# Changing a nanobody against a ribonuclease P protein

The starting design is a 114-residue nanobody against the ribonuclease P protein component from Thermodesulfobium.

Starting nanobody: DVQLQESGGGLVQAGGSLRLSCAASGSFLDMVQVGWWRQAPGKEREFVARIITPDLILLADSVKGRFTISIDSAENTLALQMNRLKPEDTAVYYCFAFLDSLYWGQGTQVTVSS

Target: MIHKSALISNSKEILRVFNSKKREGHYVNIFYRPSLYSRVCVIVSKKVSKSSVKRNYMKRFIKSFFIMDFLYNTDRRNFFDIIILVKKPFCKTNKGEVYQELKRLCKDL

The predicted pose of the binder on its target:
Amino acid sequence: MIHKSALISNSKEILRVFNSKKREGHYVNIFYRPSLYSRVCVIVSKKVSKSSVKRNYMKRFIKSFFIMDFLYNTDRRNFFDIIILVKKPFCKTNKGEVYQELKRLCKDL
Amino acid sequence: DVQLQESGGGLVQAGGSLRLSCAASGSFLDMVQVGWWRQAPGKEREFVARIITPDLILLADSVKGRFTISIDSAENTLALQMNRLKPEDTAVYYCFAFLDSLYWGQGTQVTVSS
């Protein structure tokens, strides 16, 4: 059942994705580049929240979206390296809005 | 690490009902997503139901109107109420929770006879 997440960890590869296609939302931006299989990098800077606990929560939620909604799409024929950059903080009470935004930004990918 | 234990599976006639329960070593309210997957013999696992927020619950099309997912925060259990069961609902049902990664339990067998 579980697909192991693939993380983009190489800074050169991250820069290539940043310089590729972009879609903007209120809470997040996504950057994406065609690839042989999908990988993710989730970025939450200290400018968004100084609390490491809150930053980690936001990263966990976005990672769960990537795994459960992006990787587990069995009809997917296109694969991407994706950076998900958080621009505005969110928490348990408004993460539903972030989920719907991510669905919208990833539509047709 | 999160430990998950399913219960409530069994044999039921078509048209019947069954309620699955899942206990966790951590609070379900701290999880970022929780839900149920199932796997029938010879088939891939498939999504059944997920809770993202109390107001954002996702159900597979095949179970909409028949299955209900809920959290009992006082008992810290995740439940799947399954009504109007069909033979095609026969599968091993797995509780899952996402905290820092995806965790799931050992599964509970549900068998629906015609």
């Amino acid at each position: 059942m579980i697909h192991k997440s693939a993380l983009i960890s190489n800074s050169k590869e991250i820069l290539r994705v940043f310089n590729s296609k972009k879609r903007e939302g209120h809470y997040v931006n996504i950057f994406y580049r065609p690839s042989l299989y999908s990988r993710v990098c989730v970025i939450v800077s200290k400018k968004v929240s100084k609390s490491s606990v809150k930053r980690n929560y936001m990263k966990r939620f976005i990672k769960s979206f990537f795994i459960m909604d992006f990787l587990y799409n069995t009809d997917r024929r296109n694969f991407f390296d994706i950076i998900i950059l958080v621009k505005k903080p969110f928490c348990k009470t408004n993460k539903g809005e972030v989920y719907q935004e991510l669905k919208r930004l990833c539509k047709d990918l | 690490d999160v430990q998950l234990q399913e219960s409530g599976g069994g044999l039921v006639q078509a048209g019947g009902s069954l309620r699955l329960s899942c206990a966790a070593s951590g609070s379900f309210l701290d999880m970022v997503q929780v839900g149920w997957w199932r796997q029938a013999p010879g088939k891939e696992r498939e999504f059944v139901a997920r809770i993202i927020t109390p107001d954002l619950i996702l159900l597979a099309d095949s179970v909409k109107g028949r299955f209900t997912i809920s959290i009992d925060s006082a008992e810290n259990t995740l439940a799947l109420q399954m009504n109007r069961l069909k033979p095609e609902d026969t599968a091993v049902y797995y509780c899952f929770a996402f905290l820092d990664s995806l965790y799931w339990g050992q599964g509970t067998q549900v068998t629906v006879s015609s």

All structures and outcomes here are computed, not measured, so read every effect on binding as a prediction. Numbering is sequential along each chain and follows no antibody scheme.

The nanobody sits on a mostly helical surface. In CDR1, Asp30 forms a salt bridge with target Lys92, Val32 rests against target Tyr57, Arg60 and Phe61, and Gln33 hydrogen-bonds to target Ser64. In CDR2, Arg50 pairs with target Asp69, while Ile52, Leu56 and Leu58 gather around target Tyr99. In CDR3, Phe96, Phe98 and Leu102 cover the patch around target Ile67 and Met68.

Each design changes nanobody residues in the parent, meaning the best design so far.

## Val32 to Phe, Asp55 to Thr

Would this pair be a gain or a loss for binding?

Result: A predicted gain, and this design becomes the parent. Phe32 keeps valine's contacts with target Tyr57, Arg60 and Phe61, though nanobody positions 32 and 52 lose their backbone hydrogen bonds to target Lys95. Neither Asp55 nor Thr55 makes lasting contact, so a better fit by the ring is the likelier cause, but the changes are not separated.

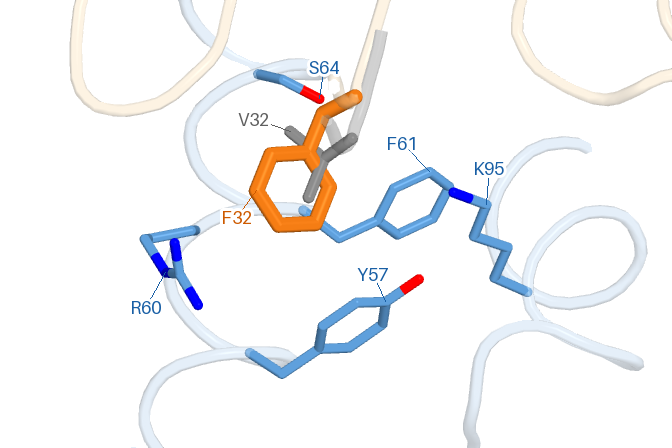
Val32 to Phe, old side chain gray and new orange, with target Tyr57, Arg60 and Phe61 in blue. These views use one predicted model apiece and draw its polar contacts as dashes; the discussion ignores those that don't recur across predictions.

## Leu29 to Ala, Ser101 to His

Should I expect these changes to leave binding intact, or alter it?

Result: Predicted binding stays intact, and the parent is kept. Position 29 only grazes target Lys92 with either side chain, and position 101 finds no stable partner before or after.

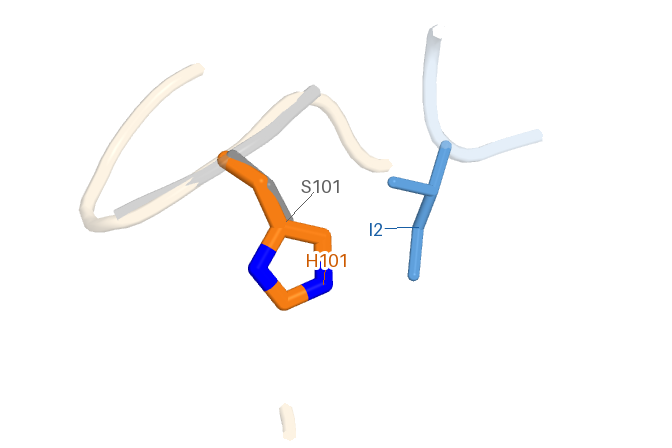
Ser101 to His, with target Ile2.

## Thr53 to Pro

Does this change do anything to binding at all?

Result: Yes, it strengthens predicted binding and is carried forward. Where threonine rests against target Lys95, Pro53 makes a backbone hydrogen bond to it. Nanobody Asp30 regains its salt bridge with target Lys92, and Phe32 reaches target Ser64. Proline restricts the backbone and may hold CDR2 in a suitable shape.

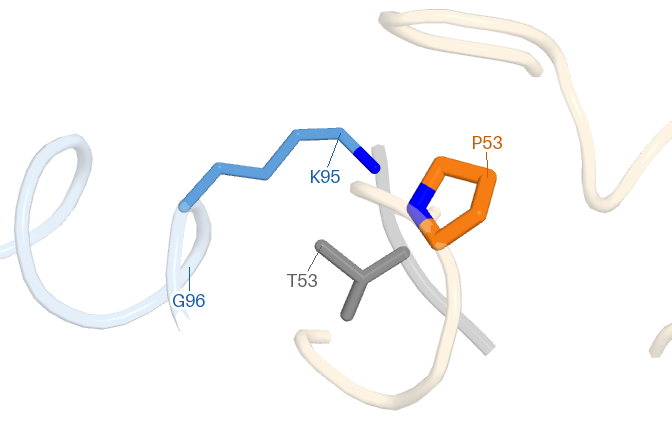
Thr53 to Pro, with target Lys95 and Gly96.

## Leu29 to Asp, Phe32 to Leu

Would this design outcompete the parent for the target?

Result: Plausibly not; they are modelled as evenly matched, and the parent stays. Asp29 adds a backbone hydrogen bond to target Lys92, while Leu32 meets the same target residues as phenylalanine. In this pairing, leucine seems an adequate substitute.

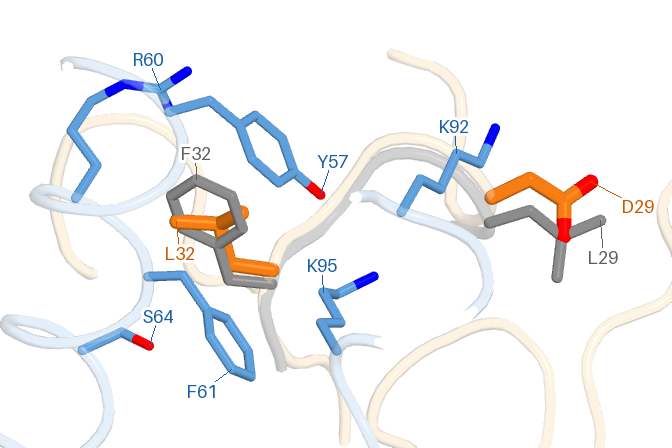
Phe32 to Leu and Leu29 to Asp, with target Tyr57, Phe61 and Lys92.

## Phe32 to Gln, Arg50 to Phe

Do these changes compromise binding relative to the parent?

Result: Yes, predicted binding falls sharply. Gln32 keeps the ring's main neighbors and hydrogen-bonds to target Lys95, but Pro53 loses its own bond there. Phe50 lies against target Tyr99, giving up arginine's hydrogen bond to it and the salt bridge with target Asp69. Lost charge pairing and a polar group in an aromatic patch could both contribute.

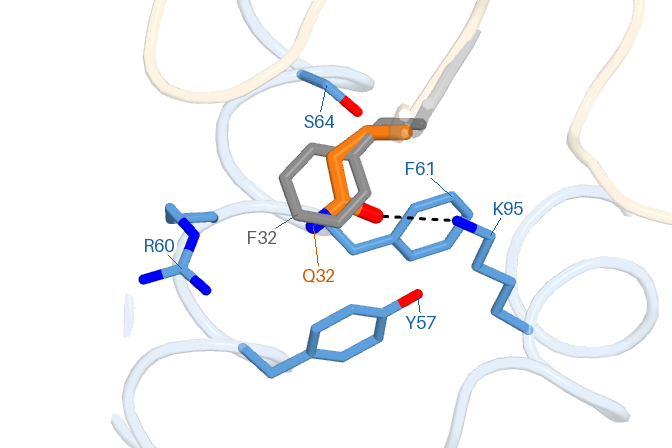
Phe32 to Gln, with target Tyr57, Phe61 and Lys95.

## Leu29 to Asp

On its own, would this change be a gain or a loss?

Result: Neither one, by prediction, so Leu29 stays. Aspartate again turns a glancing contact with target Lys92 into a backbone hydrogen bond. Such a bond may do little more than replace one with water.

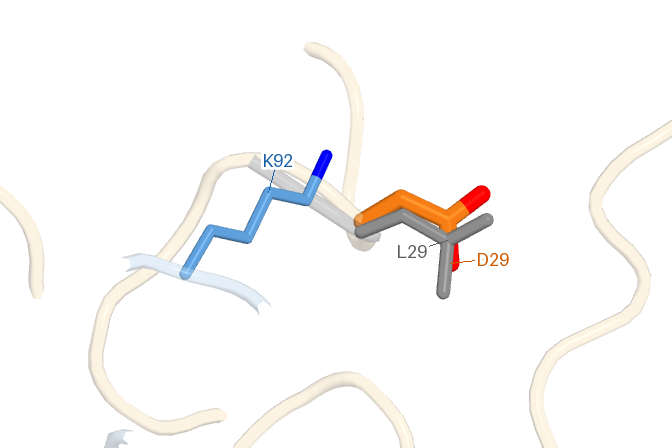
Leu29 to Asp, with target Lys92.

## Gln33 to Val, Pro53 to Glu

Should I expect binding to hold steady with this pair, or shift?

Result: It is predicted to shift, much for the worse. Valine cannot make Gln33's side-chain hydrogen bonds to target Ser64 and Tyr99, and hardly reaches either. Glu53 bonds to the backbone of target Gly96, replacing proline's link to target Lys95. Either change could account for the drop.

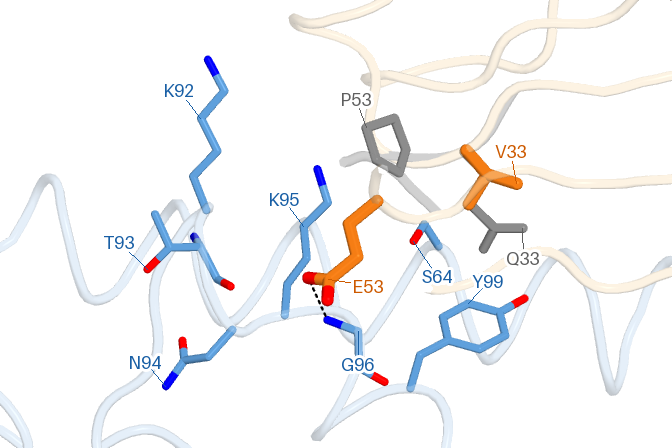
Gln33 to Val and Pro53 to Glu, with target Ser64, Lys95, Gly96 and Tyr99.

## Pro53 to Thr, Leu58 to Ile

Do these changes affect binding at all?

Result: Yes, they weaken modelled binding. Restoring threonine removes the backbone bond to target Lys95, and nanobody Asp30 loses its salt bridge. Ile58 only brushes target Tyr99 and Lys103, which leucine sits against. The earlier proline gain suggests that the reversal explains at least part of this.

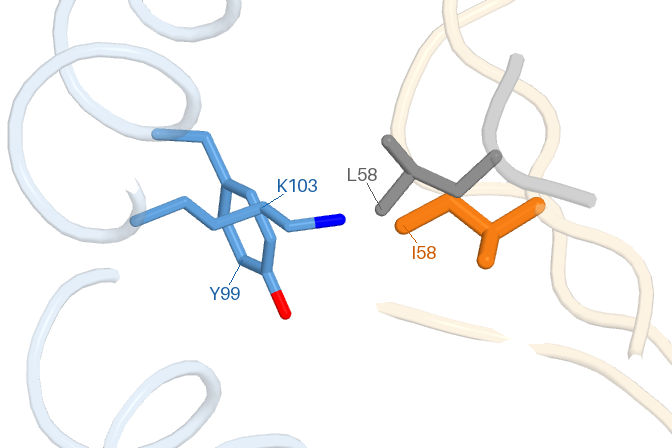
Leu58 to Ile, with target Tyr99 and Lys103.

## Phe32 to Val, Ser101 to Trp

Would this design beat the parent to the target?

Result: No, it is predicted to lose by a wide margin. In the parent, Phe32 covers the patch around target Phe61, and Ser101 skims target Met1. The new design cannot be placed reliably, so contacts cannot say which change is responsible.

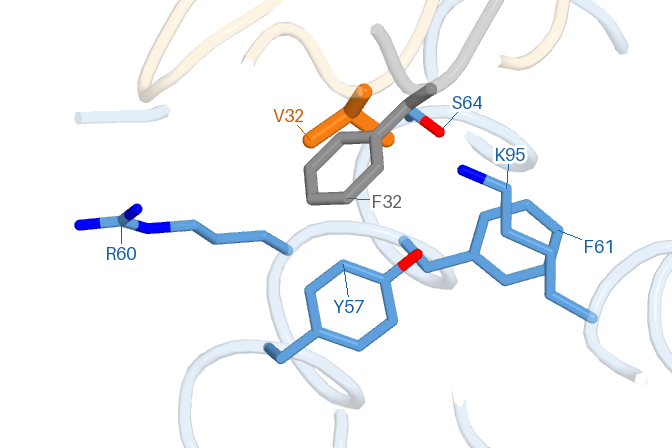
Phe32 to Val, with target Tyr57, Arg60 and Phe61.

## Phe98 to Leu, Leu102 to Phe

Does this swap compromise binding?

Result: No, it is a predicted improvement and gives the new parent. Leu98 retains the contacts with target Ser64, Ile67 and Met68. Phe102 keeps those with target Met68 and Tyr72 and adds Ile67, while nanobody Asp100 gains a salt bridge with target Arg60. The pair may fit this hydrophobic patch better, though neither change is tested alone.

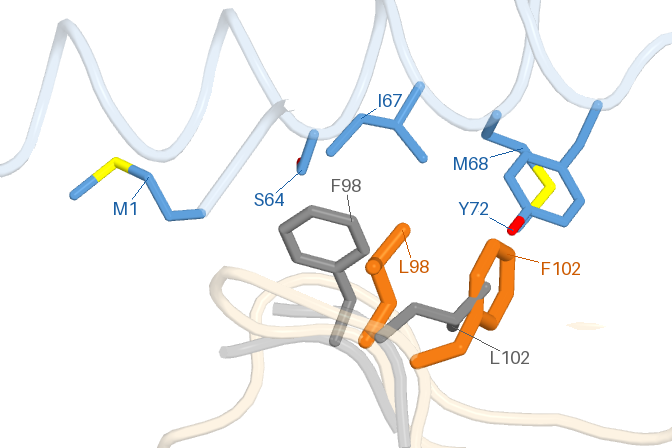
Phe98 to Leu and Leu102 to Phe, with target Ile67, Met68 and Tyr72.

## Leu56 to Ile, Phe102 to Trp

Would binding gain or lose from these changes?

Result: It is expected to lose. Ile56 still meets target Gly96 and Gln100 but no longer Tyr99. Trp102 reaches no new partners, and nanobody Leu98 comes away from target Met68. Poorer packing at either site could be the cause.

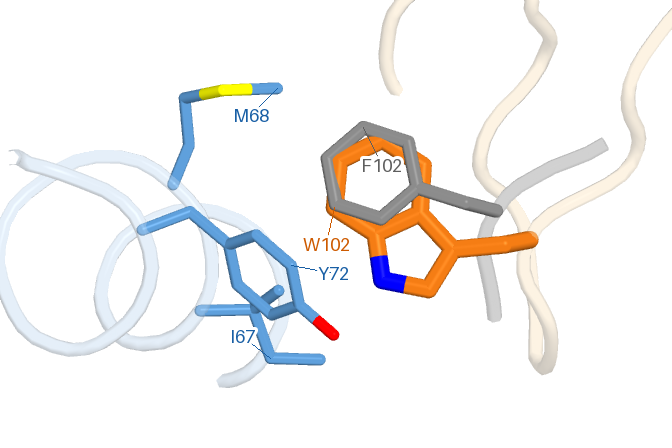
Phe102 to Trp, with target Ile67, Met68 and Tyr72.

## Asp30 to Glu, Gln33 to Leu

Should I expect this pair to preserve binding, or alter it?

Result: Predicted binding becomes far worse. No dependable pose emerges, so any reason is tentative. Glu30 keeps the charge that pairs with target Lys92, whereas Leu33 lacks the amide that bonds to target Ser64 and Tyr99, making it the likelier suspect.

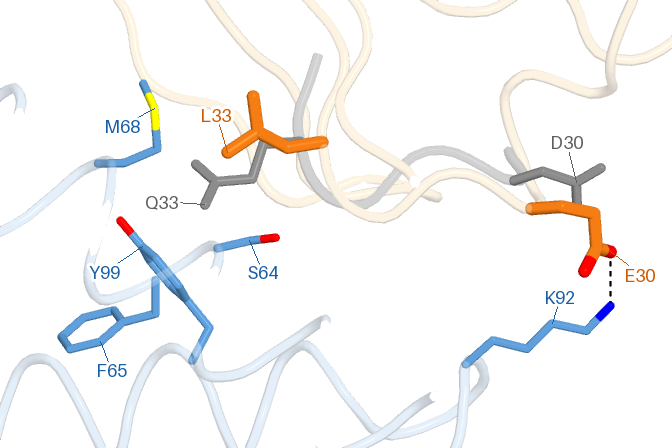
Gln33 to Leu and Asp30 to Glu, with target Ser64, Lys92 and Tyr99.

## Pro54 to Asp, Phe102 to Trp

Does this pair make any difference to binding?

Result: Yes, it greatly weakens computed binding. Asp54 loses proline's contact with target Thr93, while Trp102 keeps phenylalanine's partners. That modest difference hardly explains the drop; a more flexible CDR2 is one possibility.

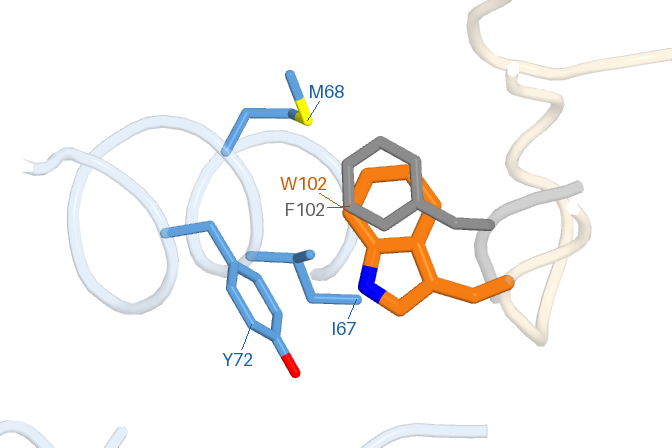
Phe102 to Trp, shown beside target Ile67, Met68 and Tyr72.

## Phe32 to Leu

Would a design with only this change outcompete the parent?

Result: No, it is predicted to lose. Leu32 holds target Tyr57, Arg60 and Phe61 but misses Ser64. Nanobody Gln33 also slips off target Met68, and nanobody Leu98 off target Ile67. Leucine is tolerated alongside Asp29 and the earlier CDR3, so its effect appears to depend on context.

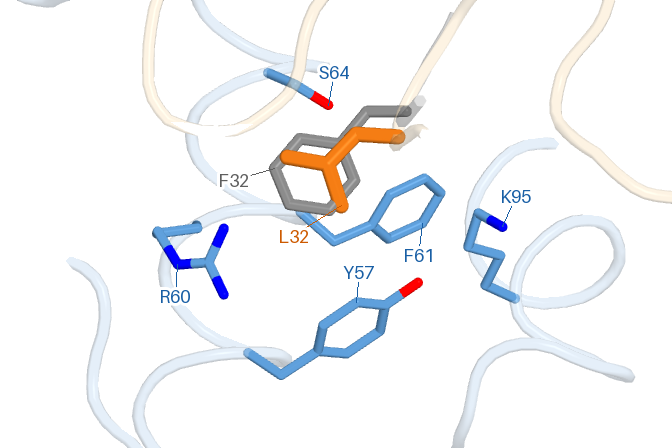
Phe32 to Leu, with target Tyr57, Arg60, Phe61 and Ser64.

## Arg50 to Leu

Does this change compromise binding relative to the parent?

Result: Yes, predicted binding suffers. Leucine removes a positive charge from beside target Lys103, but forfeits the salt bridge with target Asp69, the hydrogen bond to target Tyr99 and most contact with target Met68. Arginine's interactions apparently outweigh the repulsion.

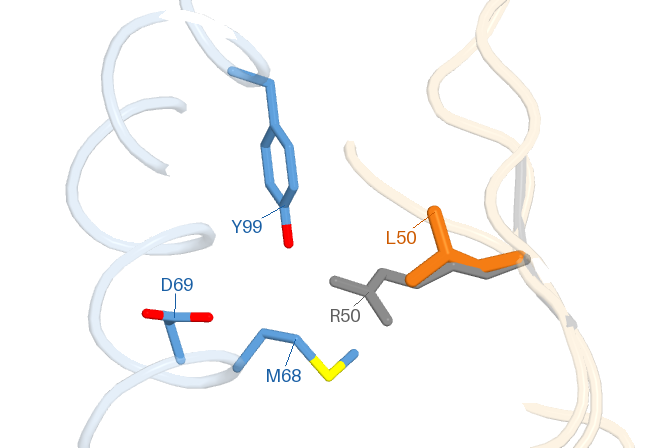
Arg50 to Leu, with target Met68, Asp69 and Tyr99.

## Leu56 to Ile, Phe102 to Leu

Would this combination be a gain or a loss?

Result: A predicted loss. Ile56 again misses target Tyr99, and Leu102 keeps target Tyr72 but gives up Ile67 and Met68. Both changes thin the hydrophobic contact, and either may matter.

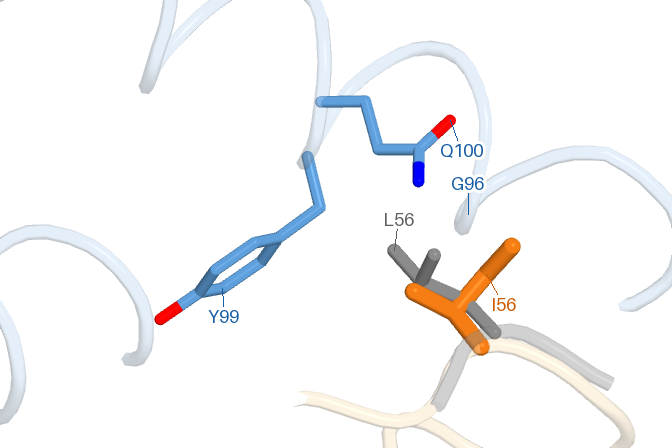
Leu56 to Ile, with target Gly96, Tyr99 and Gln100.

## Phe32 to Thr, Gln33 to Trp

Should I expect these changes to leave binding as it is, or move it?

Result: They move predicted binding steeply downward. The design has no trustworthy placement, so its contacts are unknown. Threonine may be too small for the patch around target Phe61, and tryptophan too bulky between target Ser64 and Tyr99.

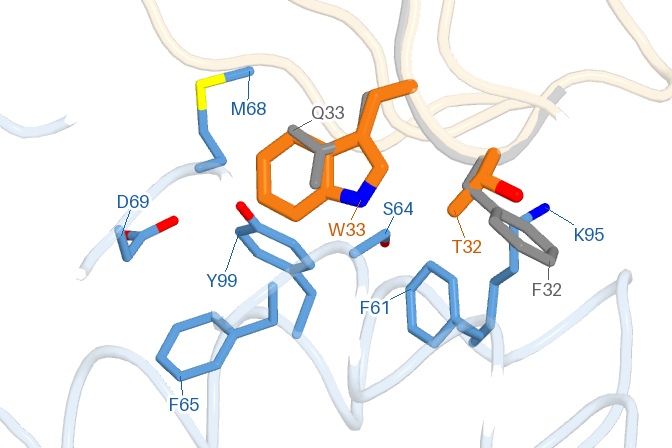
Gln33 to Trp and Phe32 to Thr laid onto the parent's pose, with target Phe61, Ser64 and Tyr99.

## What does this target want from a binder?

The best design carries Val32 to Phe, Thr53 to Pro, Asp55 to Thr, Phe98 to Leu and Leu102 to Phe. It is predicted to bind far better than the start, with a confidently modelled interface.

Final nanobody: DVQLQESGGGLVQAGGSLRLSCAASGSFLDMFQVGWWRQAPGKEREFVARIIPPTLILLADSVKGRFTISIDSAENTLALQMNRLKPEDTAVYYCFALLDSFYWGQGTQVTVSS

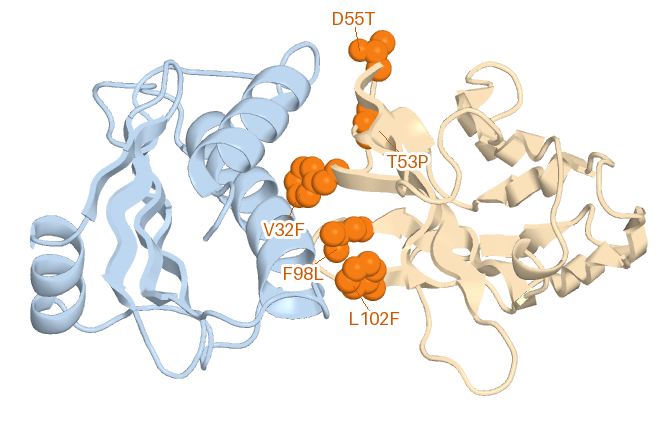
The final complex, target pale blue and nanobody pale orange, with side chains that differ from the start as orange spheres.

The predictions favor a polar center flanked by hydrophobic packing. At the center, nanobody Gln33 supplies an amide linking target Ser64 and Tyr99, and nanobody Arg50 offers a long, positive side chain to target Asp69. Around them, the favored binder has phenylalanine at 32 against target Tyr57, Arg60 and Phe61, leucines at 56 and 58 against target Tyr99, and Leu98 with Phe102 over target Ile67 and Met68. Its prolines at 53 and 54 may steady CDR2, and its Asp30 pairs with target Lys92.

The predictions argue against hydrophobic replacements at binder positions 33 and 50, small or polar residues at 32, isoleucine at 56 or 58, replacing Phe102, and removing either proline. Much of this rests on paired changes; among these sites, only 32, 50 and 53 are tested singly. Binder position 29 tolerates alanine or aspartate, with no predicted benefit.